# Mutating a nanobody against Rpo11

The target is DNA-directed RNA polymerase subunit Rpo11 from Thermoproteaceae.

Target sequence: MPRIKVKSIKLSGDYMEVTVEGEDYTVMSPLLTYILQDPEVEFATFDMDHPLLRNITLKLRTKGKDPLKVLEDAVNRILNDIGELEGKLMPQLGVGNVEAEKGQ

Starting nanobody, numbered sequentially along the chain: QLQLVESGGGLVQPGGSLRLSCEASGSISGIGARAWYRQAPGKQRELVAWIHSSGGYHYADSVKGRFTISRDNAKNTVYLQMNSLRPEDTAIYYCAAILIINWNAYRHWGKGTPVTVSS

The predicted pose of the binder on its target:
Amino acid sequence: MPRIKVKSIKLSGDYMEVTVEGEDYTVMSPLLTYILQDPEVEFATFDMDHPLLRNITLKLRTKGKDPLKVLEDAVNRILNDIGELEGKLMPQLGVGNVEAEKGQ
Amino acid sequence: QLQLVESGGGLVQPGGSLRLSCEASGSISGIGARAWYRQAPGKQRELVAWIHSSGGYHYADSVKGRFTISRDNAKNTVYLQMNSLRPEDTAIYYCAAILIINWNAYRHWGKGTPVTVSS
Repeated sequence: MPRIKVKSIKLSGDYMEVTVEGEDYTVMSPLLTYILQDPEVEFATFDMDHPLLRNITLKLRTKGKDPLKVLEDAVNRILNDIGELEGKLMPQLGVGNVEAEKGQ
Repeated sequence: QLQLVESGGGLVQPGGSLRLSCEASGSISGIGARAWYRQAPGKQRELVAWIHSSGGYHYADSVKGRFTISRDNAKNTVYLQMNSLRPEDTAIYYCAAILIINWNAYRHWGKGTPVTVSS
């Protein structure tokens, strides 16, 4: 159930800030790891200056790659991974060491 | 404080296999993902395989079906099983960890282990 509302996007060259409302950090934290998957990313961070207002600002800088493209790619990878996890998890619920499927 | 130690690289013929290991030690709190990257001479470093602490994974298209990333949490070690190796897989392979601390993402690199695929 998506409750994320983009309030603003500020883009300046290889730096971008995206402010969102309506989610907490637990939903947004995995996004940072996916953004850092791209070696062109210099840094990424969430700023939670106003936790009671539920505004979160993503700050992202690259070495020259379009930050918006970086974010779109990261979101797409999350969506793909969720889709794959959903298809595999339902028939094989269990715990233990994690081993990814070959080449998928 | 975080230490990443890679091993398992070497020279192998096309069609062969290698298994890379990366043990993490020291300040391992906050690791959100582990990954393998590679850099061939004259090229930019590229993602090869990656595994999220929650179990999600991703492979570069060029290695799908041939490489497998896995993790042993008891040993804080990730592995890259590389099968059906090709000359274009020749590169320095880098282990990496992505840490999330106070909503800041940091990437920590290992020193790299060379892999040469050549007849």

Nothing here is measured: all structures and effects on binding are computed predictions.

1. Let's talk about H52F with W103N. The binder's H52, in CDR2, hydrogen-bonds to target T33, while W103, in CDR3, rests against target Y25, S29 and F46. The pair is predicted to help binding, and this mutant becomes the baseline for further mutations. The pose shifts: F52 meets target T33 and Y34, and N103 keeps the F46 contact and backbone hydrogen bonds to T45 and F46. Phenylalanine may suit the aromatic Y34, but neither mutation is isolated.

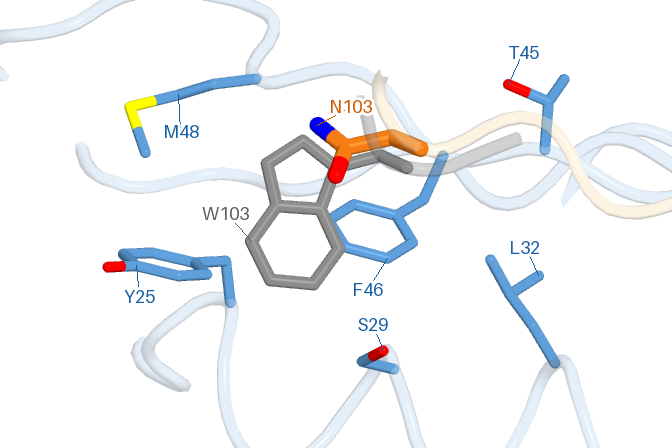
W103N near target Y25, S29, L32, T45, F46 and M48, with the old side chain gray, the new one orange and target residues blue. Here and below, any dashes link polar atoms that lie close in one sampled model; the text goes by what most predictions agree on, which may be fewer bonds.

2. H58T changes a CDR2 residue that grazes target D81, and N103F changes the asparagine beside target F46. Against the target, this mutant is predicted to perform worse than the baseline. T58 only brushes target Q37, and F103 lacks the backbone bond to target T45; either change could contribute.

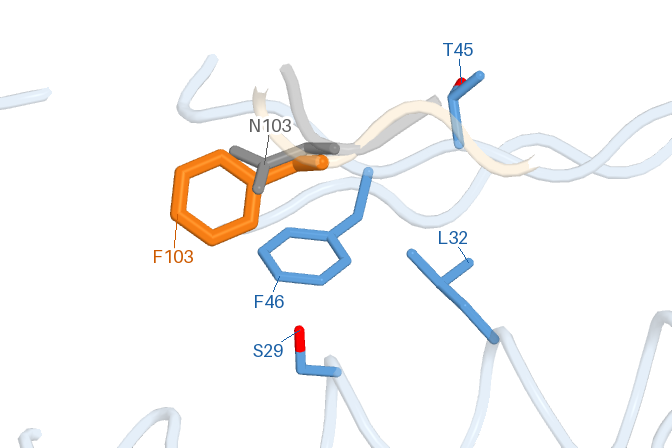
N103F near target S29, L32, T45 and F46.

3. N103V comes with R107Y in CDR3, where the arginine hydrogen-bonds to the backbone of target L36, D38 and V41. The computed verdict: strongly detrimental. No reliable pose emerges. One plausible cause is that tyrosine cannot donate hydrogen bonds to several carbonyls at once, as arginine can.

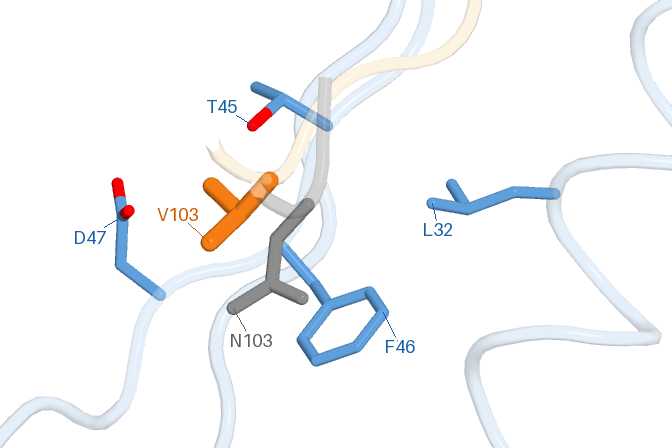
N103V, laid onto the baseline pose, near target L32, T45, F46 and D47.

4. Consider W50L with A105L. W50, in CDR2, lies against target T33, L36 and Q37, while A105, in CDR3, touches target L32 and L36 and pairs its backbone with A44. The mutations are predicted to hurt binding badly. The binder cannot be placed with confidence; leucine may be too small to replace the tryptophan, too large to replace the alanine, or both.

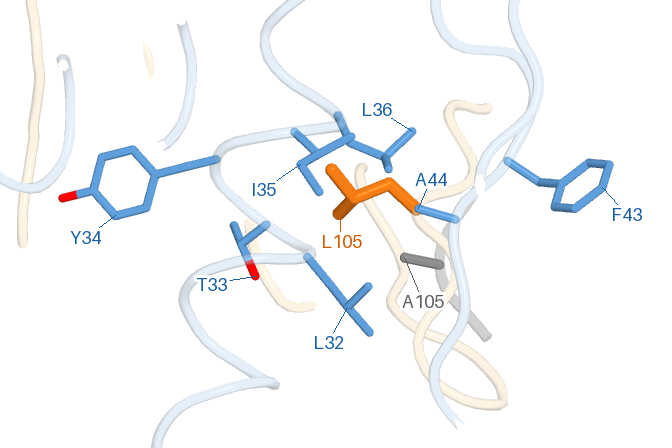
A105L, laid onto the baseline pose, near target L32, T33, Y34, I35, L36, F43 and A44.

5. N103F and A105V alter two residues whose backbones pair with the target strand, at F46 and A44. This mutant is expected to perform far worse than the baseline. There is no trustworthy pose to inspect, but a branched side chain at 105 might crowd that pairing.

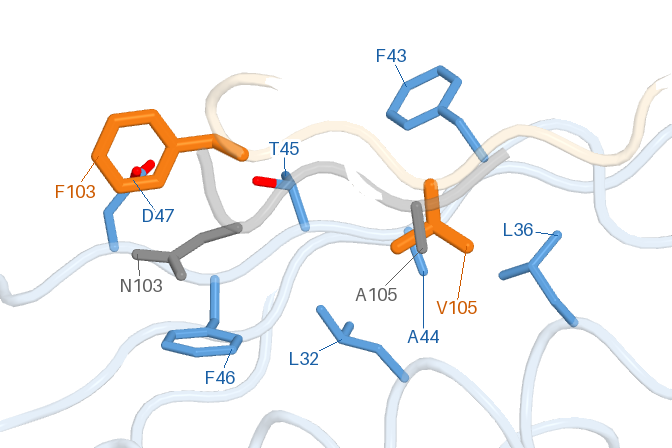
N103F and A105V, laid onto the baseline pose, near target L32, L36, F43, A44, T45, F46 and D47.

6. G32E in CDR1 and Y57I in CDR2 replace binder residues with no consistent target contact in the baseline. The predicted verdict is beneficial, and both are carried forward. Neither new residue makes a lasting contact either, so the interface does not explain the gain.

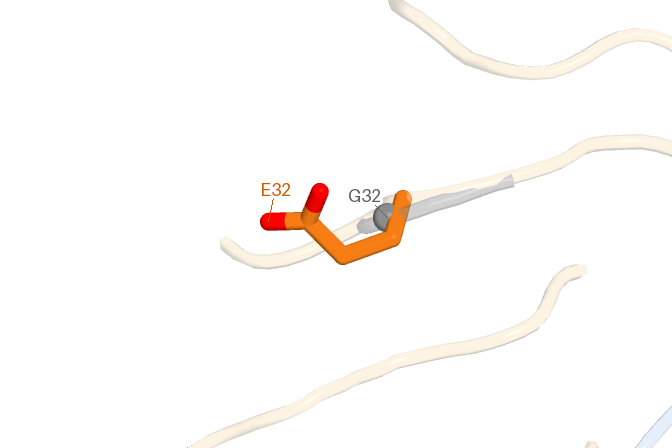
G32E, with no target residue close enough to be drawn.

7. Let's look at N103M with Y106R, both in CDR3. N103 bonds through its backbone to target T45 and F46, and Y106 skims target L36 and E42. Predicted binding hardly changes, so the baseline stays. M103 reaches target Y25 but loses the T45 bond, R106 skims only L36, and the binder's W109 leaves target P39. Gains and losses may cancel.

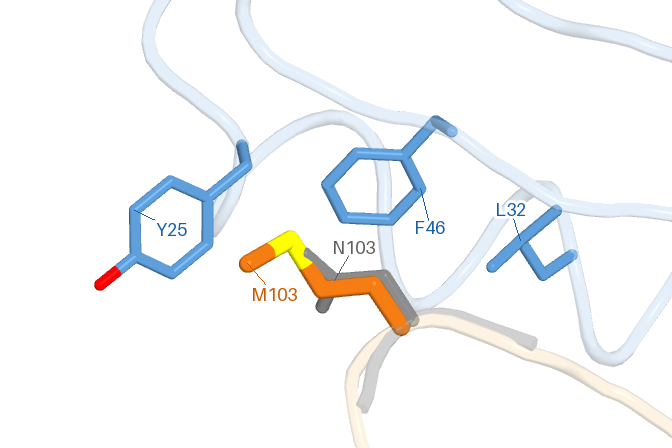
N103M near target Y25, L32 and F46.

8. N103W puts tryptophan back beside target F46, and N104R replaces a CDR3 residue that hydrogen-bonds to target T45. In the model, this mutant performs worse than the baseline. W103 regains target Y25 and S29, but R104 touches T45 without bonding to it, and the binder's A105 loses target L32. The added bulk may unsettle the loop.

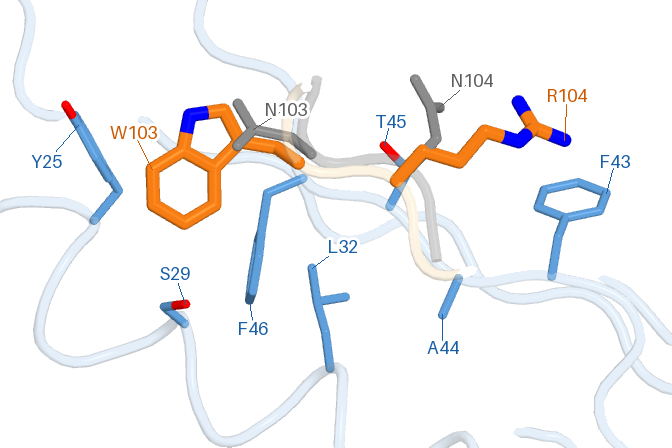
N103W and N104R near target Y25, S29, L32, F43, A44, T45 and F46.

9. N103V is now paired with I100L, at a CDR3 position in light contact with target S29, L32 and T33. The modelled effect is strongly detrimental. Both new residues keep their predecessors' contacts, though the binder's N104 no longer nestles against target T45. So small a change does not explain so large a drop.

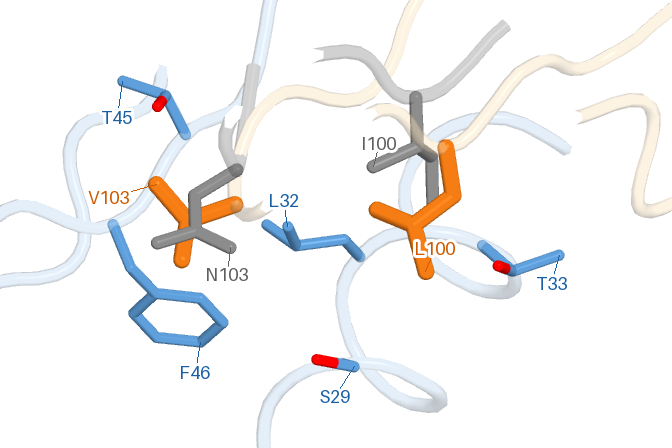
N103V and I100L near target S29, L32, T33, T45 and F46.

10. Take I100V with R107I. I100 sits loosely by the target helix, while R107 leans on target L36 and P39 in addition to bonding with the backbone. The pair is predicted to hurt binding severely. No dependable pose results. Isoleucine's side chain cannot hydrogen-bond, so suspicion again falls on losing the arginine, though that change is not isolated.

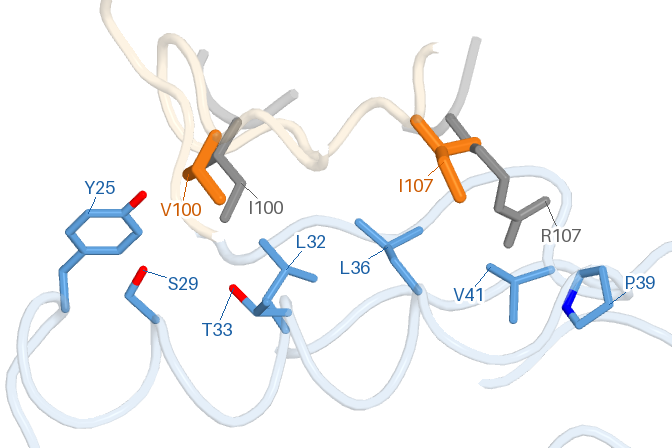
R107I and I100V, laid onto the baseline pose, near target Y25, S29, L32, T33, L36, P39 and V41.

11. W50Y and F52L change the CDR2 rings that together cover target T33, Y34, L36 and Q37. Against the target, this mutant is computed to perform far worse than the baseline. Y50 hydrogen-bonds to target Y34 and D81 but gives up T33 and L36, and L52 only grazes T33 and Q37. New polar bonds apparently cannot replace broad aromatic packing here.

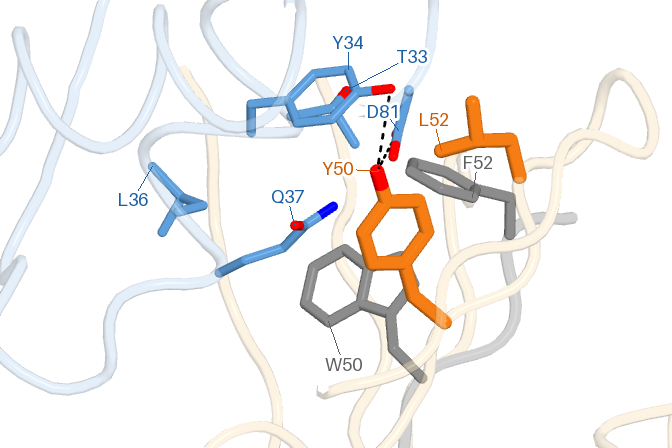
W50Y and F52L near target T33, Y34, L36, Q37 and D81.

12. N103F alone replaces the asparagine lying along target T45 and F46. The predicted verdict: detrimental. F103 keeps both backbone bonds and adds target Y25, so the contacts do not account for the loss. Touching more of the target does not necessarily improve a design.

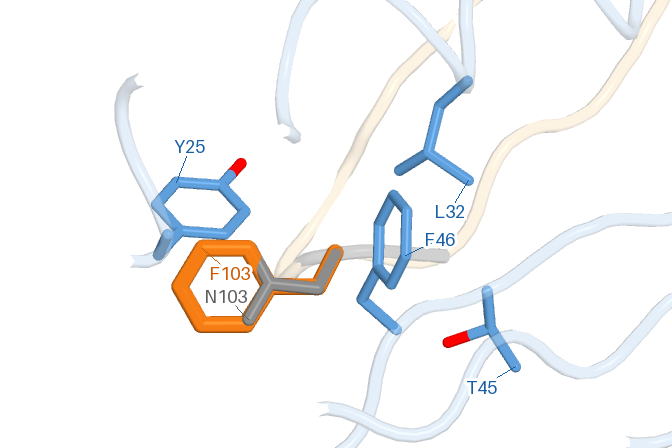
N103F near target Y25, L32, T45 and F46.

13. Let's turn to I98F with Y106R. I98, in CDR3, presses on target L36, and Y106 brushes target L36 and E42. Together the mutations greatly weaken predicted binding. F98 still meets L36 and R106 has no stable contact, while the binder's W50 and framework Y37 lose their links to L36. Since Y106R is tolerated in mutant 7, crowding by the larger F98 is the likelier cause.

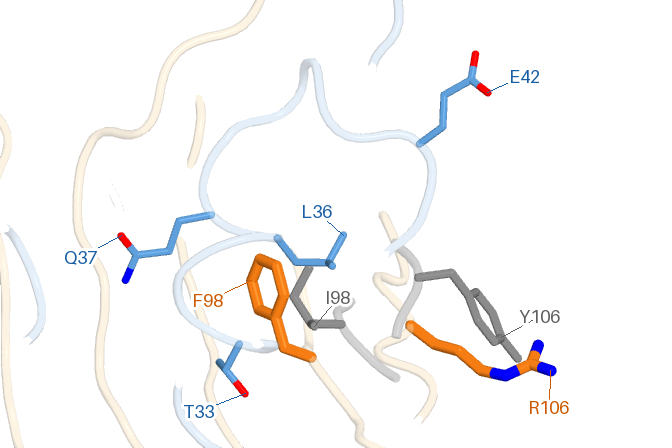
I98F and Y106R near target T33, L36, Q37 and E42.

14. N103V alone changes the residue beside target T45 and F46. The mutant is predicted to perform worse than the baseline. V103 keeps the backbone bonds, but the binder's N104 loses its packing against T45, as in mutant 9. Valine's branching close to the backbone may disturb its neighbor.

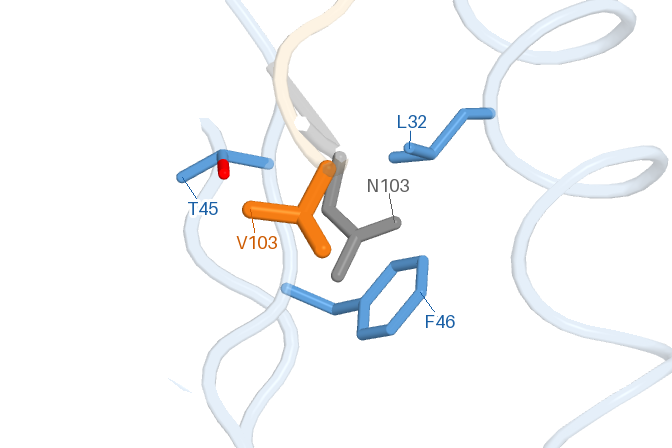
N103V near target L32, T45 and F46.

15. H58R replaces a histidine that, in the current baseline, hydrogen-bonds to target D81, and I98V trims the side chain on target L36. The computed verdict is beneficial, and both join the baseline. V98 retains L36. R58 forms a salt bridge with D81, lies along target R77 and bonds to its backbone. These gains plausibly outweigh repulsion between the arginines, although V98 may also contribute.

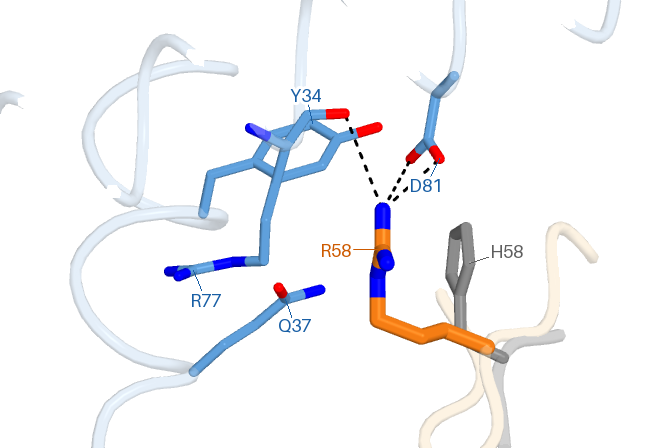
H58R near target Y34, Q37, R77 and D81.

16. Now consider N104T with Y106G. N104 hydrogen-bonds to target T45, and Y106 lightly touches target L36 and E42. Predicted binding is about the same, and neither mutation is kept. T104 preserves the bond, G106 stays marginal, and the binder's I100 settles against target L32. The ring at 106 seems to add little.

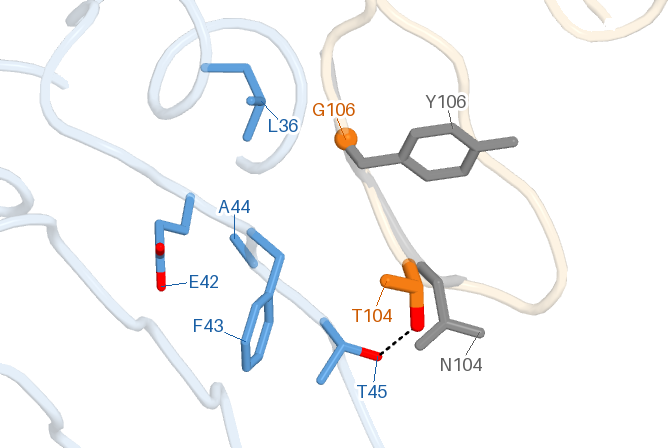
N104T and Y106G near target L36, E42, F43, A44 and T45.

17. N104Y alone replaces the asparagine that touches and bonds to target T45. Against the target, this mutant is predicted to perform better than the baseline, and it is kept. Y104 gives up the hydrogen bond but lies across target F43 and T45, and the binder's I100 closes on target L32. Covering this strand surface with a ring is probably worth more than the lost bond.

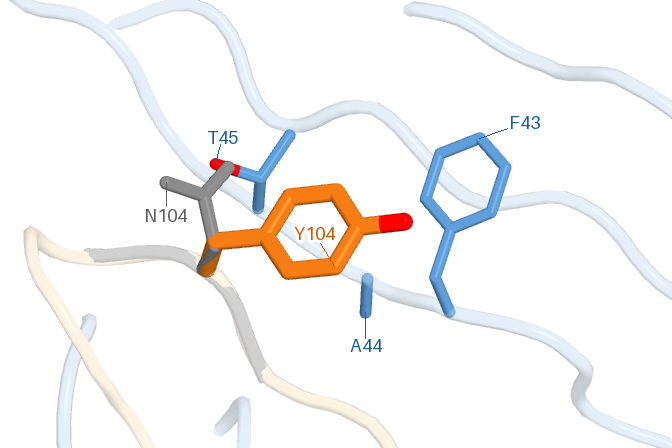
N104Y near target F43, A44 and T45.

The best design is mutant 17, carrying G32E, H52F, Y57I, H58R, I98V, W103N and N104Y. It is predicted to bind far better than the start, with a confidently modelled interface.

Final sequence: QLQLVESGGGLVQPGGSLRLSCEASGSISGIEARAWYRQAPGKQRELVAWIFSSGGIRYADSVKGRFTISRDNAKNTVYLQMNSLRPEDTAIYYCAAVLIINNYAYRHWGKGTPVTVSS

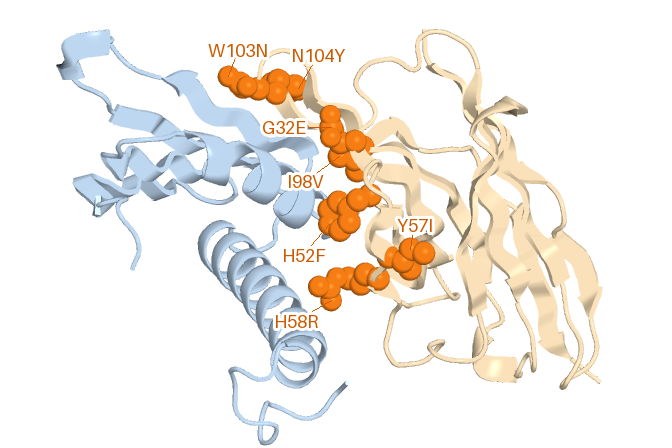
The whole final complex, with the target pale blue, the binder pale orange and side chains that differ from the start as orange spheres.

On the target helix spanning L32 to Q37, the predictions favor large aromatics at binder positions 50 and 52, with compact nonpolar residues nearby: V98, I100 and A105. At the helix end and the following loop, they favor hydrogen-bond donors to the target backbone, supplied by the binder's Y37 and R107, while framework R45 and W109 rest on target P39. Arginine at binder position 58 appears to suit target D81.

Along the target strand from F43 to F46, the predictions favor backbone pairing through binder positions 103 and 105, with asparagine at 103 and tyrosine at 104. They disfavor phenylalanine or valine at 103. On the weaker evidence of paired mutations, they also argue against enlarging binder positions 98 or 105, shrinking the aromatics at 50 and 52, or removing R107.